Scientist: A lone tyrosine stands out among the leucines and valines of this helical site. The target is a DNA-binding protein from Bifidobacterium, with this sequence: MATDMLPKYVRDISDRLDVLADTVRDVFDTIYVNEEEAMRFLGVGRDFFRRYYKPFCGLKQGNTMTYRKSELLARRERLRSELGGSRAVDSE

The starting design is a 64-residue minibinder with two helices: SNHFSKKERKFLFSIIYGKQAKELIDSSIKDGKKMGFSDKQLKSLSSQLKKKAKSVKKKNLKLL

Structure prediction before any mutation:
């Protein structure tokens, strides 16, 4: 057995561990029923939410959008990275 | 849903993910034996996957 196959196998199973975690997390996730509750949780204004969160987050349920806490937090971390890691990135 | 407290969500995630991750790792080691990995390679596989599972668990607990 060539040793270069082991790293690929480790990577393949590691991806499955990530997917498994996503699946289990989704069962216990907090759901915000509208953008106002998501904004309140994040501590951001409406224009900031609509520009930096709404296009990237949300689950359509009928005529409304709901928001998973875990997705909002993951998006916030990406924003902090993209905007240079500012201490107060969710304002404005 | 929102009827779980933060502590309940973290606890339930830890228990369920912990069990299912262990099952996946154990199955992967068994399959690795069938694929012809040496005992040394299987030990490395087990160690790396257990480390990964702990890292994934910690990361996801921050999101709950």
């Amino acid at each position: 057995m060539a040793t270069d196959m082991l790293p690929k196998y480790v990577r393949d199973i590691s991806d499955r561990l990530d997917v498994l975690a996503d699946t289990v997390r989704d069962v216990f996730d907090t759901i915000y029923v509208n953008e106002e509750e998501a904004m309140r949780f994040l501590g951001v204004g409406r224009d900031f939410f609509r520009r930096y969160y709404k296009p990237f987050c949300g689950l359509k349920q009928g005529n409304t959008m709901t928001y998973r806490k875990s997705e909002l937090l993951a998006r916030r971390e990406r924003l902090r990275s993209e905007l240079g890691g500012s201490r107060a990135v969710d304002s404005e | 849903s929102n009827h779980f407290s933060k502590k309940e969500r973290k606890f339930l995630f830890s228990i369920i993910y912990g069990k299912q991750a262990k099952e996946l790792i154990d199955s992967s080691i068994k399959d690795g034996k069938k694929m012809g990995f040496s005992d040394k390679q299987l030990k490395s596989l087990s160690s790396q996957l257990k480390k990964k599972a702990k890292s994934v668990k910690k990361k996801n607990l921050k999101l709950l």

Colleague: Every structure and binding outcome here is a computer prediction, not a measurement.

Scientist: The first mutant swaps binder Leu24 to Phe, Phe37 to Ile, Lys52 to Met and Ala53 to Arg. Phe37 covers target Met5, Leu6 and Tyr9, the others meet target Leu17, and Lys52 also pairs with target Asp18. Does this undermine what the starting design does well?

Colleague: Yes, predicted binding falls sharply. Ile37 keeps only target Tyr9, Met52 loses the salt bridge, and Arg53 scarcely reaches target Leu17. Added bulk may crowd that leucine, but no single swap can be blamed.

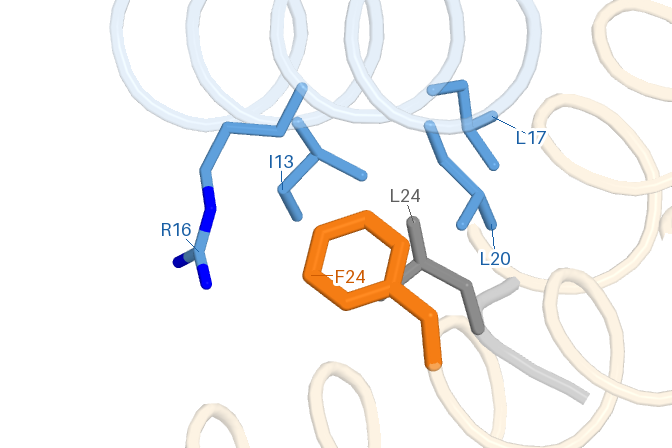
Binder Leu24 to Phe, with the old side chain gray, the new one orange, and target Ile13, Arg16, Leu17 and Leu20 blue. In every panel, a dashed line is a polar contact in that particular model; the discussion ignores those that don't recur across predictions.

Scientist: Binder Met35 rests on target Tyr9. Would Met35 to Tyr tighten or loosen the grip?

Colleague: Neither, by the prediction. The new ring rests on the same tyrosine, apparently doing methionine's job.

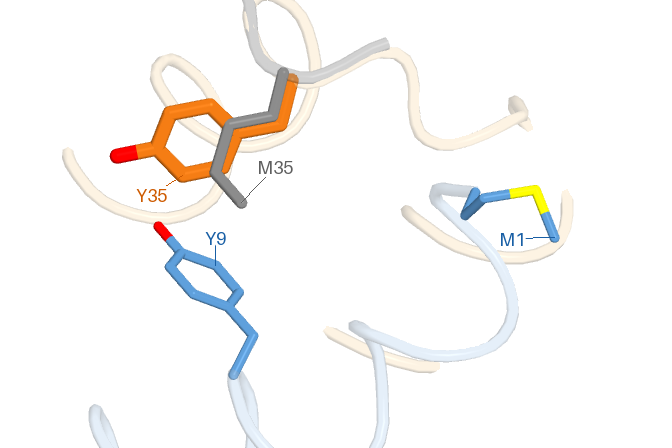
Binder Met35 to Tyr, beside target Met1 and Tyr9.

Scientist: Take binder Phe4 to Trp and Leu12 to Met, both at target Phe28, with Phe37 to Leu at target Met5, Leu6 and Tyr9, and Gln48 to Asn at target Val10. Tell me plainly whether that helps or harms binding.

Colleague: Neither, really, in the model. Met12 holds its contact while the other three largely let go. The contacts don't explain why that costs so little.

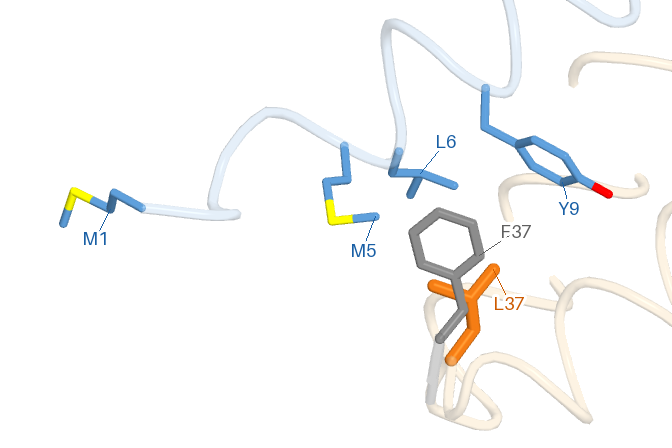
Binder Phe37 to Leu, near target Met1, Met5, Leu6 and Tyr9.

Scientist: Now binder Gln20 to Asp, Leu49 to Ile, Val56 to Leu and Leu64 to Ile. The originals touch target Leu20, Ile13, Asp18 and Phe28, respectively. Does this undermine the current lead?

Colleague: No, it is predicted to keep pace. Leu56 reaches target Leu17 and Ala21, while Ile64 loses a backbone hydrogen bond to target Lys69. Gains and losses may cancel.

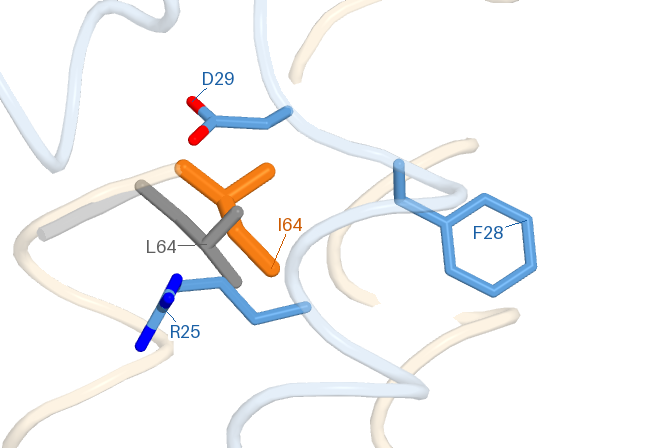
Binder Leu64 to Ile, with target Arg25, Phe28 and Asp29.

Scientist: Binder Arg9 hydrogen-bonds to target Thr30, and Lys52 pairs with target Asp18. Would Arg9 to Glu and Lys52 to Glu, plus Gln20 to Ser and Ala53 to Thr over target Leu20 and Leu17, tighten or loosen the grip?

Colleague: Likely neither, as modelled. Glu52 faces a like charge in target Asp18, but Glu9 gains a salt bridge to target Lys69, which may compensate.

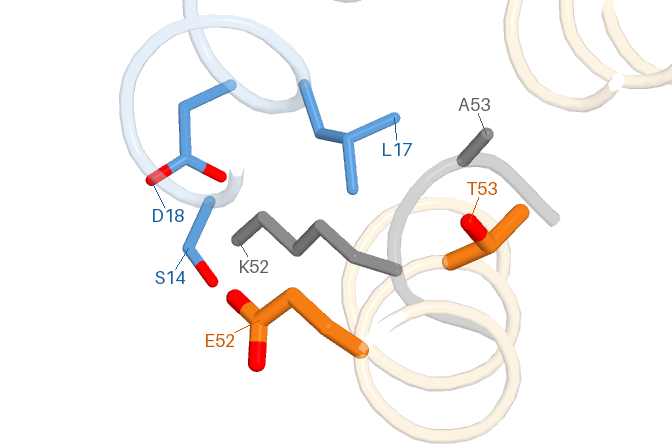
Binder Lys52 to Glu and Ala53 to Thr, with target Ser14, Leu17 and Asp18.

Scientist: Consider binder Ser28 to Ala, Gln48 to Ala, Ala53 to Val and Leu63 to Glu, at target Tyr9, Val10, Leu17 and Leu73, respectively. Plainly, help or harm?

Colleague: Neither is predicted. Glu63 has no stable partner, but Ala28 keeps the hydrogen bond to target Tyr9, presumably because it comes from the backbone and needs no serine hydroxyl.

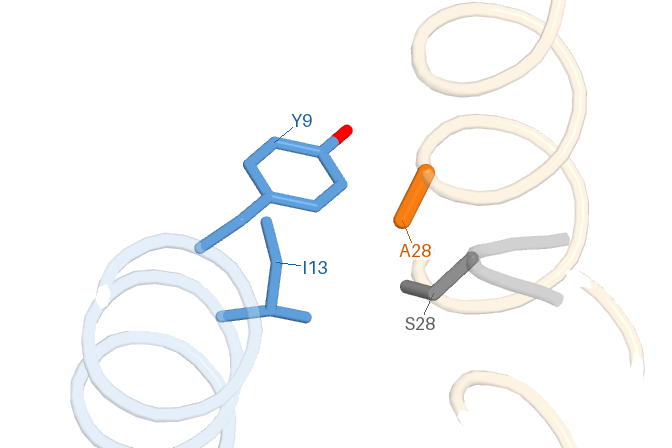
Binder Ser28 to Ala, beside target Tyr9 and Ile13.

Scientist: Binder Asn2 meets target Thr30 and Ile31, and Phe13 covers target Ala21, Val24 and Arg25. The binder's own Ala21 grazes target Leu17, and Met35 meets target Tyr9. Do Asn2 to Trp, Phe13 to Val, Ala21 to Ile and Met35 to His undermine the current lead?

Colleague: Yes, severely, in the prediction. Ile21 settles on target Leu17, but Trp2 and His35 disengage, and Val13 misses target Ala21 and Arg25. Losing the broad ring may matter, though that swap isn't isolated.

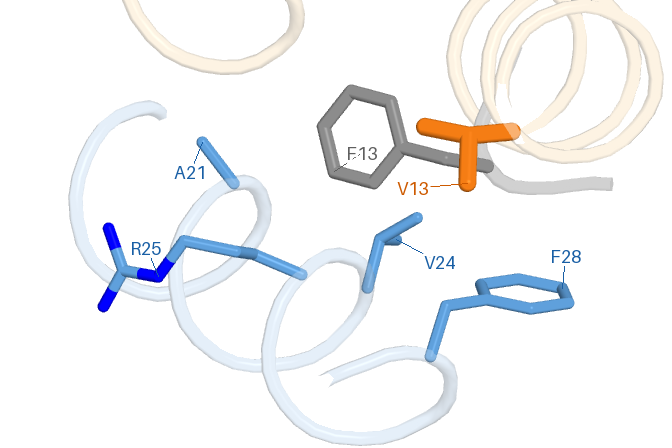
Binder Phe13 to Val, with target Ala21, Val24, Arg25 and Phe28.

Scientist: Binder Val56, on the second helix, touches target Asp18. Would Val56 to Tyr tighten or loosen the grip?

Colleague: Tighten it, the model says, and this mutant becomes the current lead. Tyr56 spans target Ser14, Leu17 and Asp18, while binder Ile25 and Leu49 also close on that leucine. Fuller burial of a hydrophobic patch probably outweighs the salt bridge that binder Lys52 loses.

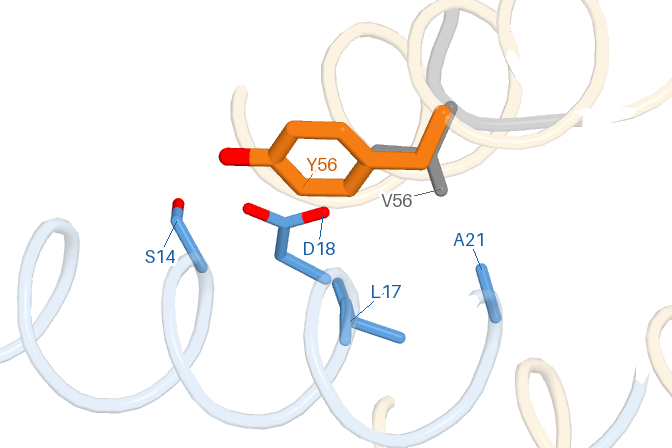
Binder Val56 to Tyr, with target Ser14, Leu17, Asp18 and Ala21.

Scientist: Next come binder Asn2 to Ile at target Thr30, Ser28 to Thr and Gly32 to Ala by target Tyr9, and Tyr56 to Val over target Leu17. Do they help or harm?

Colleague: They harm predicted binding. Val56 retains only target Asp18, Ile2 disengages, and Thr28 loses the backbone hydrogen bond. Undoing the tyrosine's packing likely contributes.

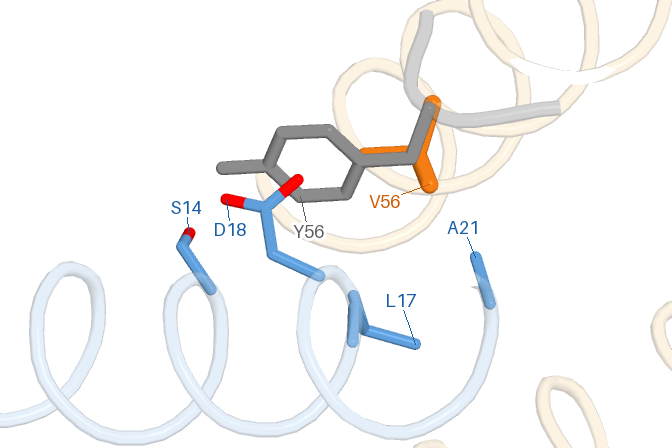
Binder Tyr56 to Val, with target Ser14, Leu17, Asp18 and Ala21.

Scientist: Binder Arg9 bonds to the target backbone at Phe28 and Asp29, Phe37 covers the patch around target Leu6, Leu49 meets target Ile13 and Leu17, and Lys52 touches target Ser14. Do Arg9 to Tyr, Phe37 to Gly, Leu49 to Met and Lys52 to Arg undermine that?

Colleague: Yes, computed binding weakens. Met49 and Arg52 stay engaged, but binder Tyr9 lacks arginine's hydrogen bonds and Gly37 has no side chain to pack. Glycine may also slacken its loop.

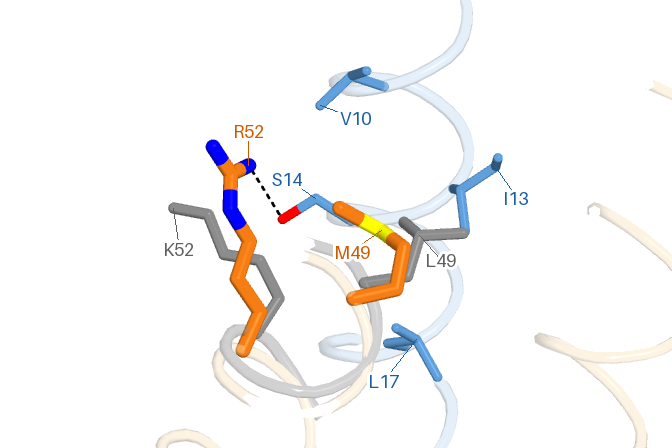
Binder Leu49 to Met and Lys52 to Arg, with target Val10, Ile13, Ser14 and Leu17.

Scientist: Binder Tyr17 lies against target Leu20, Ala21 and Val24. Would Tyr17 to Phe tighten or loosen the grip?

Colleague: Neither is expected. Phe17 still covers target Leu20 and Ala21, so the hydroxyl seems dispensable.

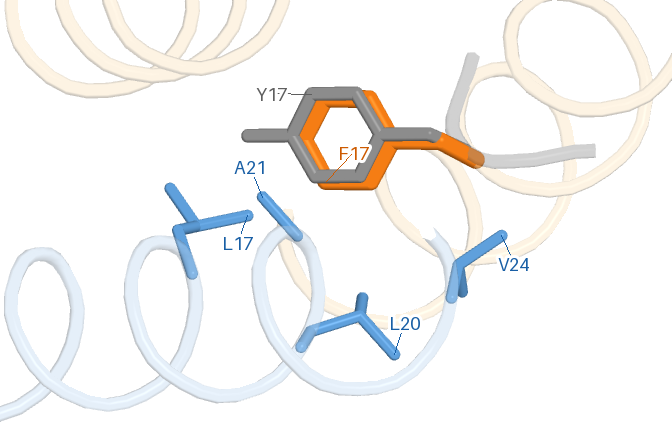
Binder Tyr17 to Phe, with target Leu17, Leu20, Ala21 and Val24.

Scientist: Binder Gln20 leans on target Leu20. Tell me plainly whether Gln20 to Thr helps or harms.

Colleague: Neither, really, as predicted. Threonine keeps that contact, and trading one polar side chain for another probably offers a leucine little.

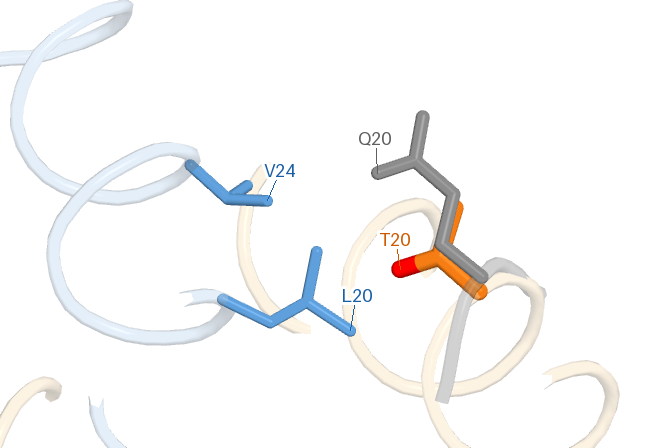
Binder Gln20 to Thr, beside target Leu20 and Val24.

Scientist: Binder Leu63 nestles among target Arg25, Ser70 and Leu73. Does Leu63 to Trp undermine that fit?

Colleague: Yes, modelled binding drops. Tryptophan trades target Arg25 for Ala74. Since the mutant with glutamate here loses contacts without a clear penalty, awkward bulk is a likelier cause than the lost contact.

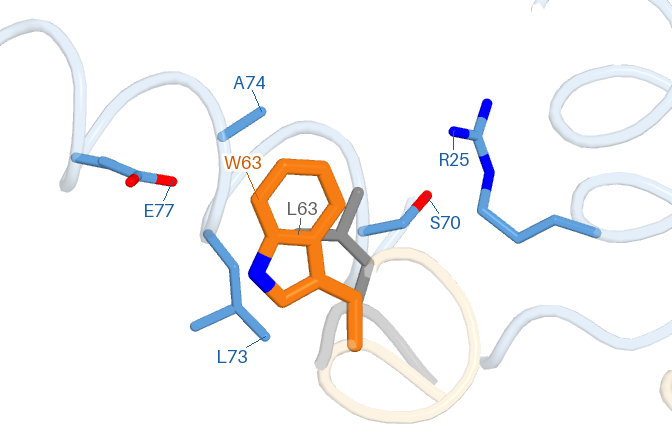
Binder Leu63 to Trp, with target Arg25, Ser70, Leu73, Ala74 and Glu77.

Scientist: Take binder Arg9 to Gln at target Phe28 and Asp29, Gln20 to Asp at target Leu20, Asp31 to Thr at the fringe of target Tyr9, and Leu49 to Asn at target Ile13 and Leu17. Tighter or looser?

Colleague: Far looser, by the prediction. The binder has no reliable placement, so there are no contacts to interpret. Polar asparagine facing a hydrophobic patch is one plausible cause.

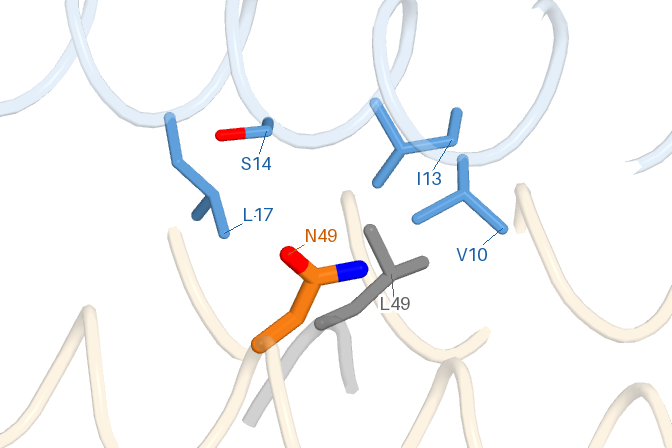
Binder Leu49 to Asn, with target Val10, Ile13, Ser14 and Leu17.

Scientist: What about binder Phe13 to Tyr and Tyr17 to Arg, both at target Ala21 and Val24, with Leu45 to Phe at target Tyr9 and Val10, and Leu63 to Val at target Leu73? Help or harm?

Colleague: Great harm is predicted, and the model cannot settle on a bound arrangement. Burying arginine's charge against nonpolar residues could be costly, but any of these swaps may contribute.

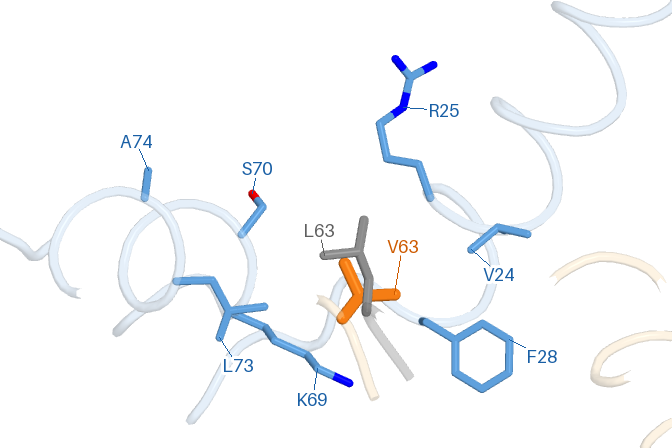
Binder Leu63 to Val, with target Val24, Arg25, Phe28, Lys69, Ser70, Leu73 and Ala74.

Scientist: Binder Lys6 sits near target Lys69, Leu12 touches target Phe28, and Tyr17 and Gln20 share target Leu20. Do Lys6 to Ser, Leu12 to Met, Tyr17 to Phe and Gln20 to Leu undermine the current lead?

Colleague: No, they are predicted to build on it, and all four carry forward. Ser6 removes a like-charge pairing, Met12 keeps its contact, and binder Phe17 and Leu20 lie against target Leu20. Phe17 alone changes little, so reduced repulsion and a better hydrophobic match are plausible reasons, neither shown separately.

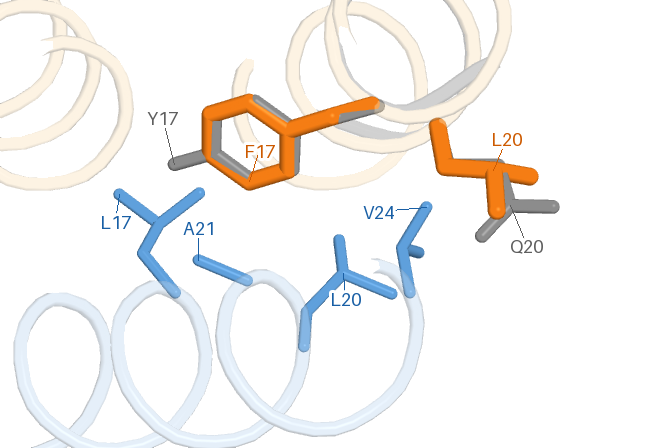
Binder Tyr17 to Phe and Gln20 to Leu, with target Leu17, Leu20, Ala21 and Val24.

Scientist: Binder Gln48 touches target Val10. Would Gln48 to Arg tighten or loosen the grip?

Colleague: Likely neither, in the model. Arginine meets the same valine, probably through its nonpolar stem, and gains no salt bridge.

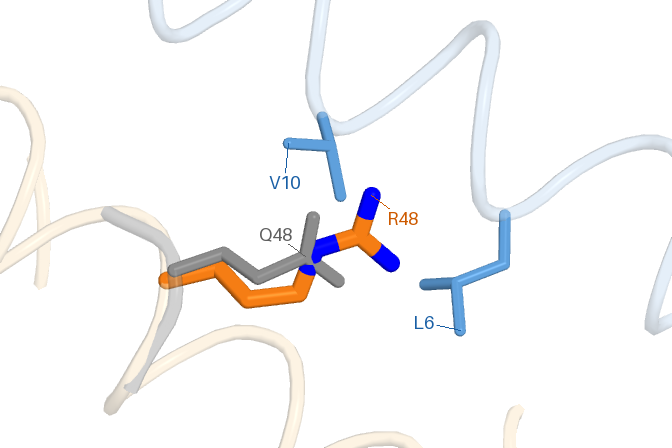
Binder Gln48 to Arg, beside target Leu6 and Val10.

Scientist: Binder Ser6 and Asp31 only brush target Lys69 and Tyr9, respectively. Ile16 covers target Val24 and Phe28, and Tyr56 spans target Ser14, Leu17 and Asp18. Plainly, do Ser6 to Lys, Ile16 to Thr, Asp31 to Asn and Tyr56 to Ala help or harm?

Colleague: They harm computed binding. Asn31 gains a hydrogen bond to target Tyr9, but Thr16 loses target Phe28 and Ala56 hardly reaches the surface. Lost packing probably dominates.

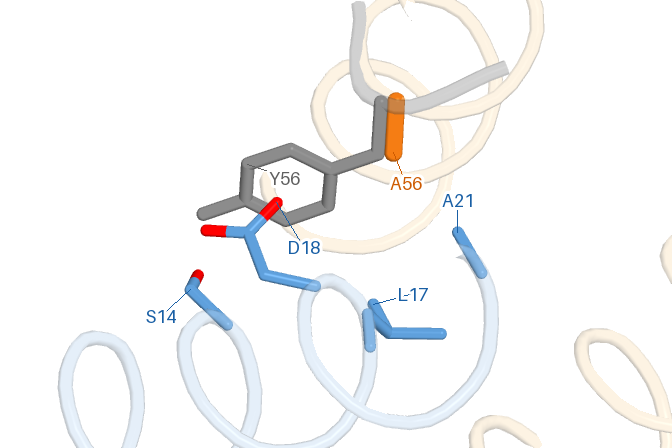
Binder Tyr56 to Ala, with target Ser14, Leu17, Asp18 and Ala21.

Scientist: Which design comes out best overall?

Colleague: The one combining Val56 to Tyr with Lys6 to Ser, Leu12 to Met, Tyr17 to Phe and Gln20 to Leu. Its predicted binding is far better than the starting design's, and its interface is modelled with confidence. Its sequence is: SNHFSSKERKFMFSIIFGKLAKELIDSSIKDGKKMGFSDKQLKSLSSQLKKKAKSYKKKNLKLL

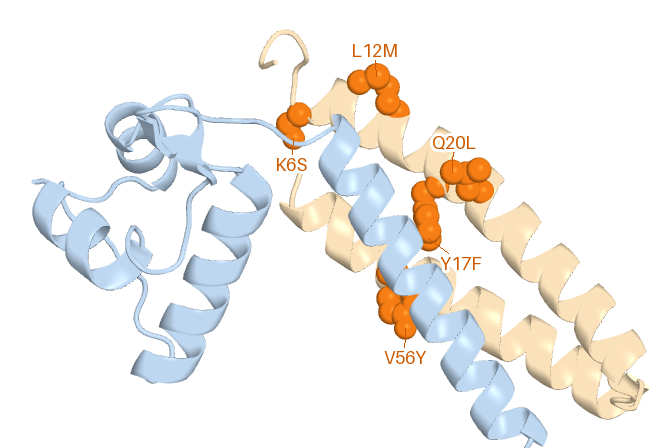
The whole final complex, with the target pale blue, the binder pale orange, and side chains that differ from the start as orange spheres.

Scientist: So what does this target want from a binder?

Colleague: The predictions favor hydrophobic cover along the target's helical face from Leu6 to Phe28. On the binder's first helix, Phe13, Ile16, Phe17 and Leu20 cover the stretch from target Leu20 to Phe28. On the second, nonpolar Leu49 meets target Ile13 and Leu17. Tyrosine at binder position 56, the only swap shown to help alone, lies over target Leu17 and hydrogen-bonds to the backbone of target Ser14.

Polar contacts line the edges, with binder Arg9 at target Thr30, Lys59 at target Asp18 and Asn60 at target Arg25. A neutral residue at binder position 6 may suit nearby target Lys69, while position 48 tolerates variety.

The predictions disfavor tryptophan at binder position 63. Less certainly, since those swaps come in groups, they also argue against shrinking binder residues 13 or 56, putting glycine at 37, or placing strongly polar or charged side chains at 16, 17 or 49.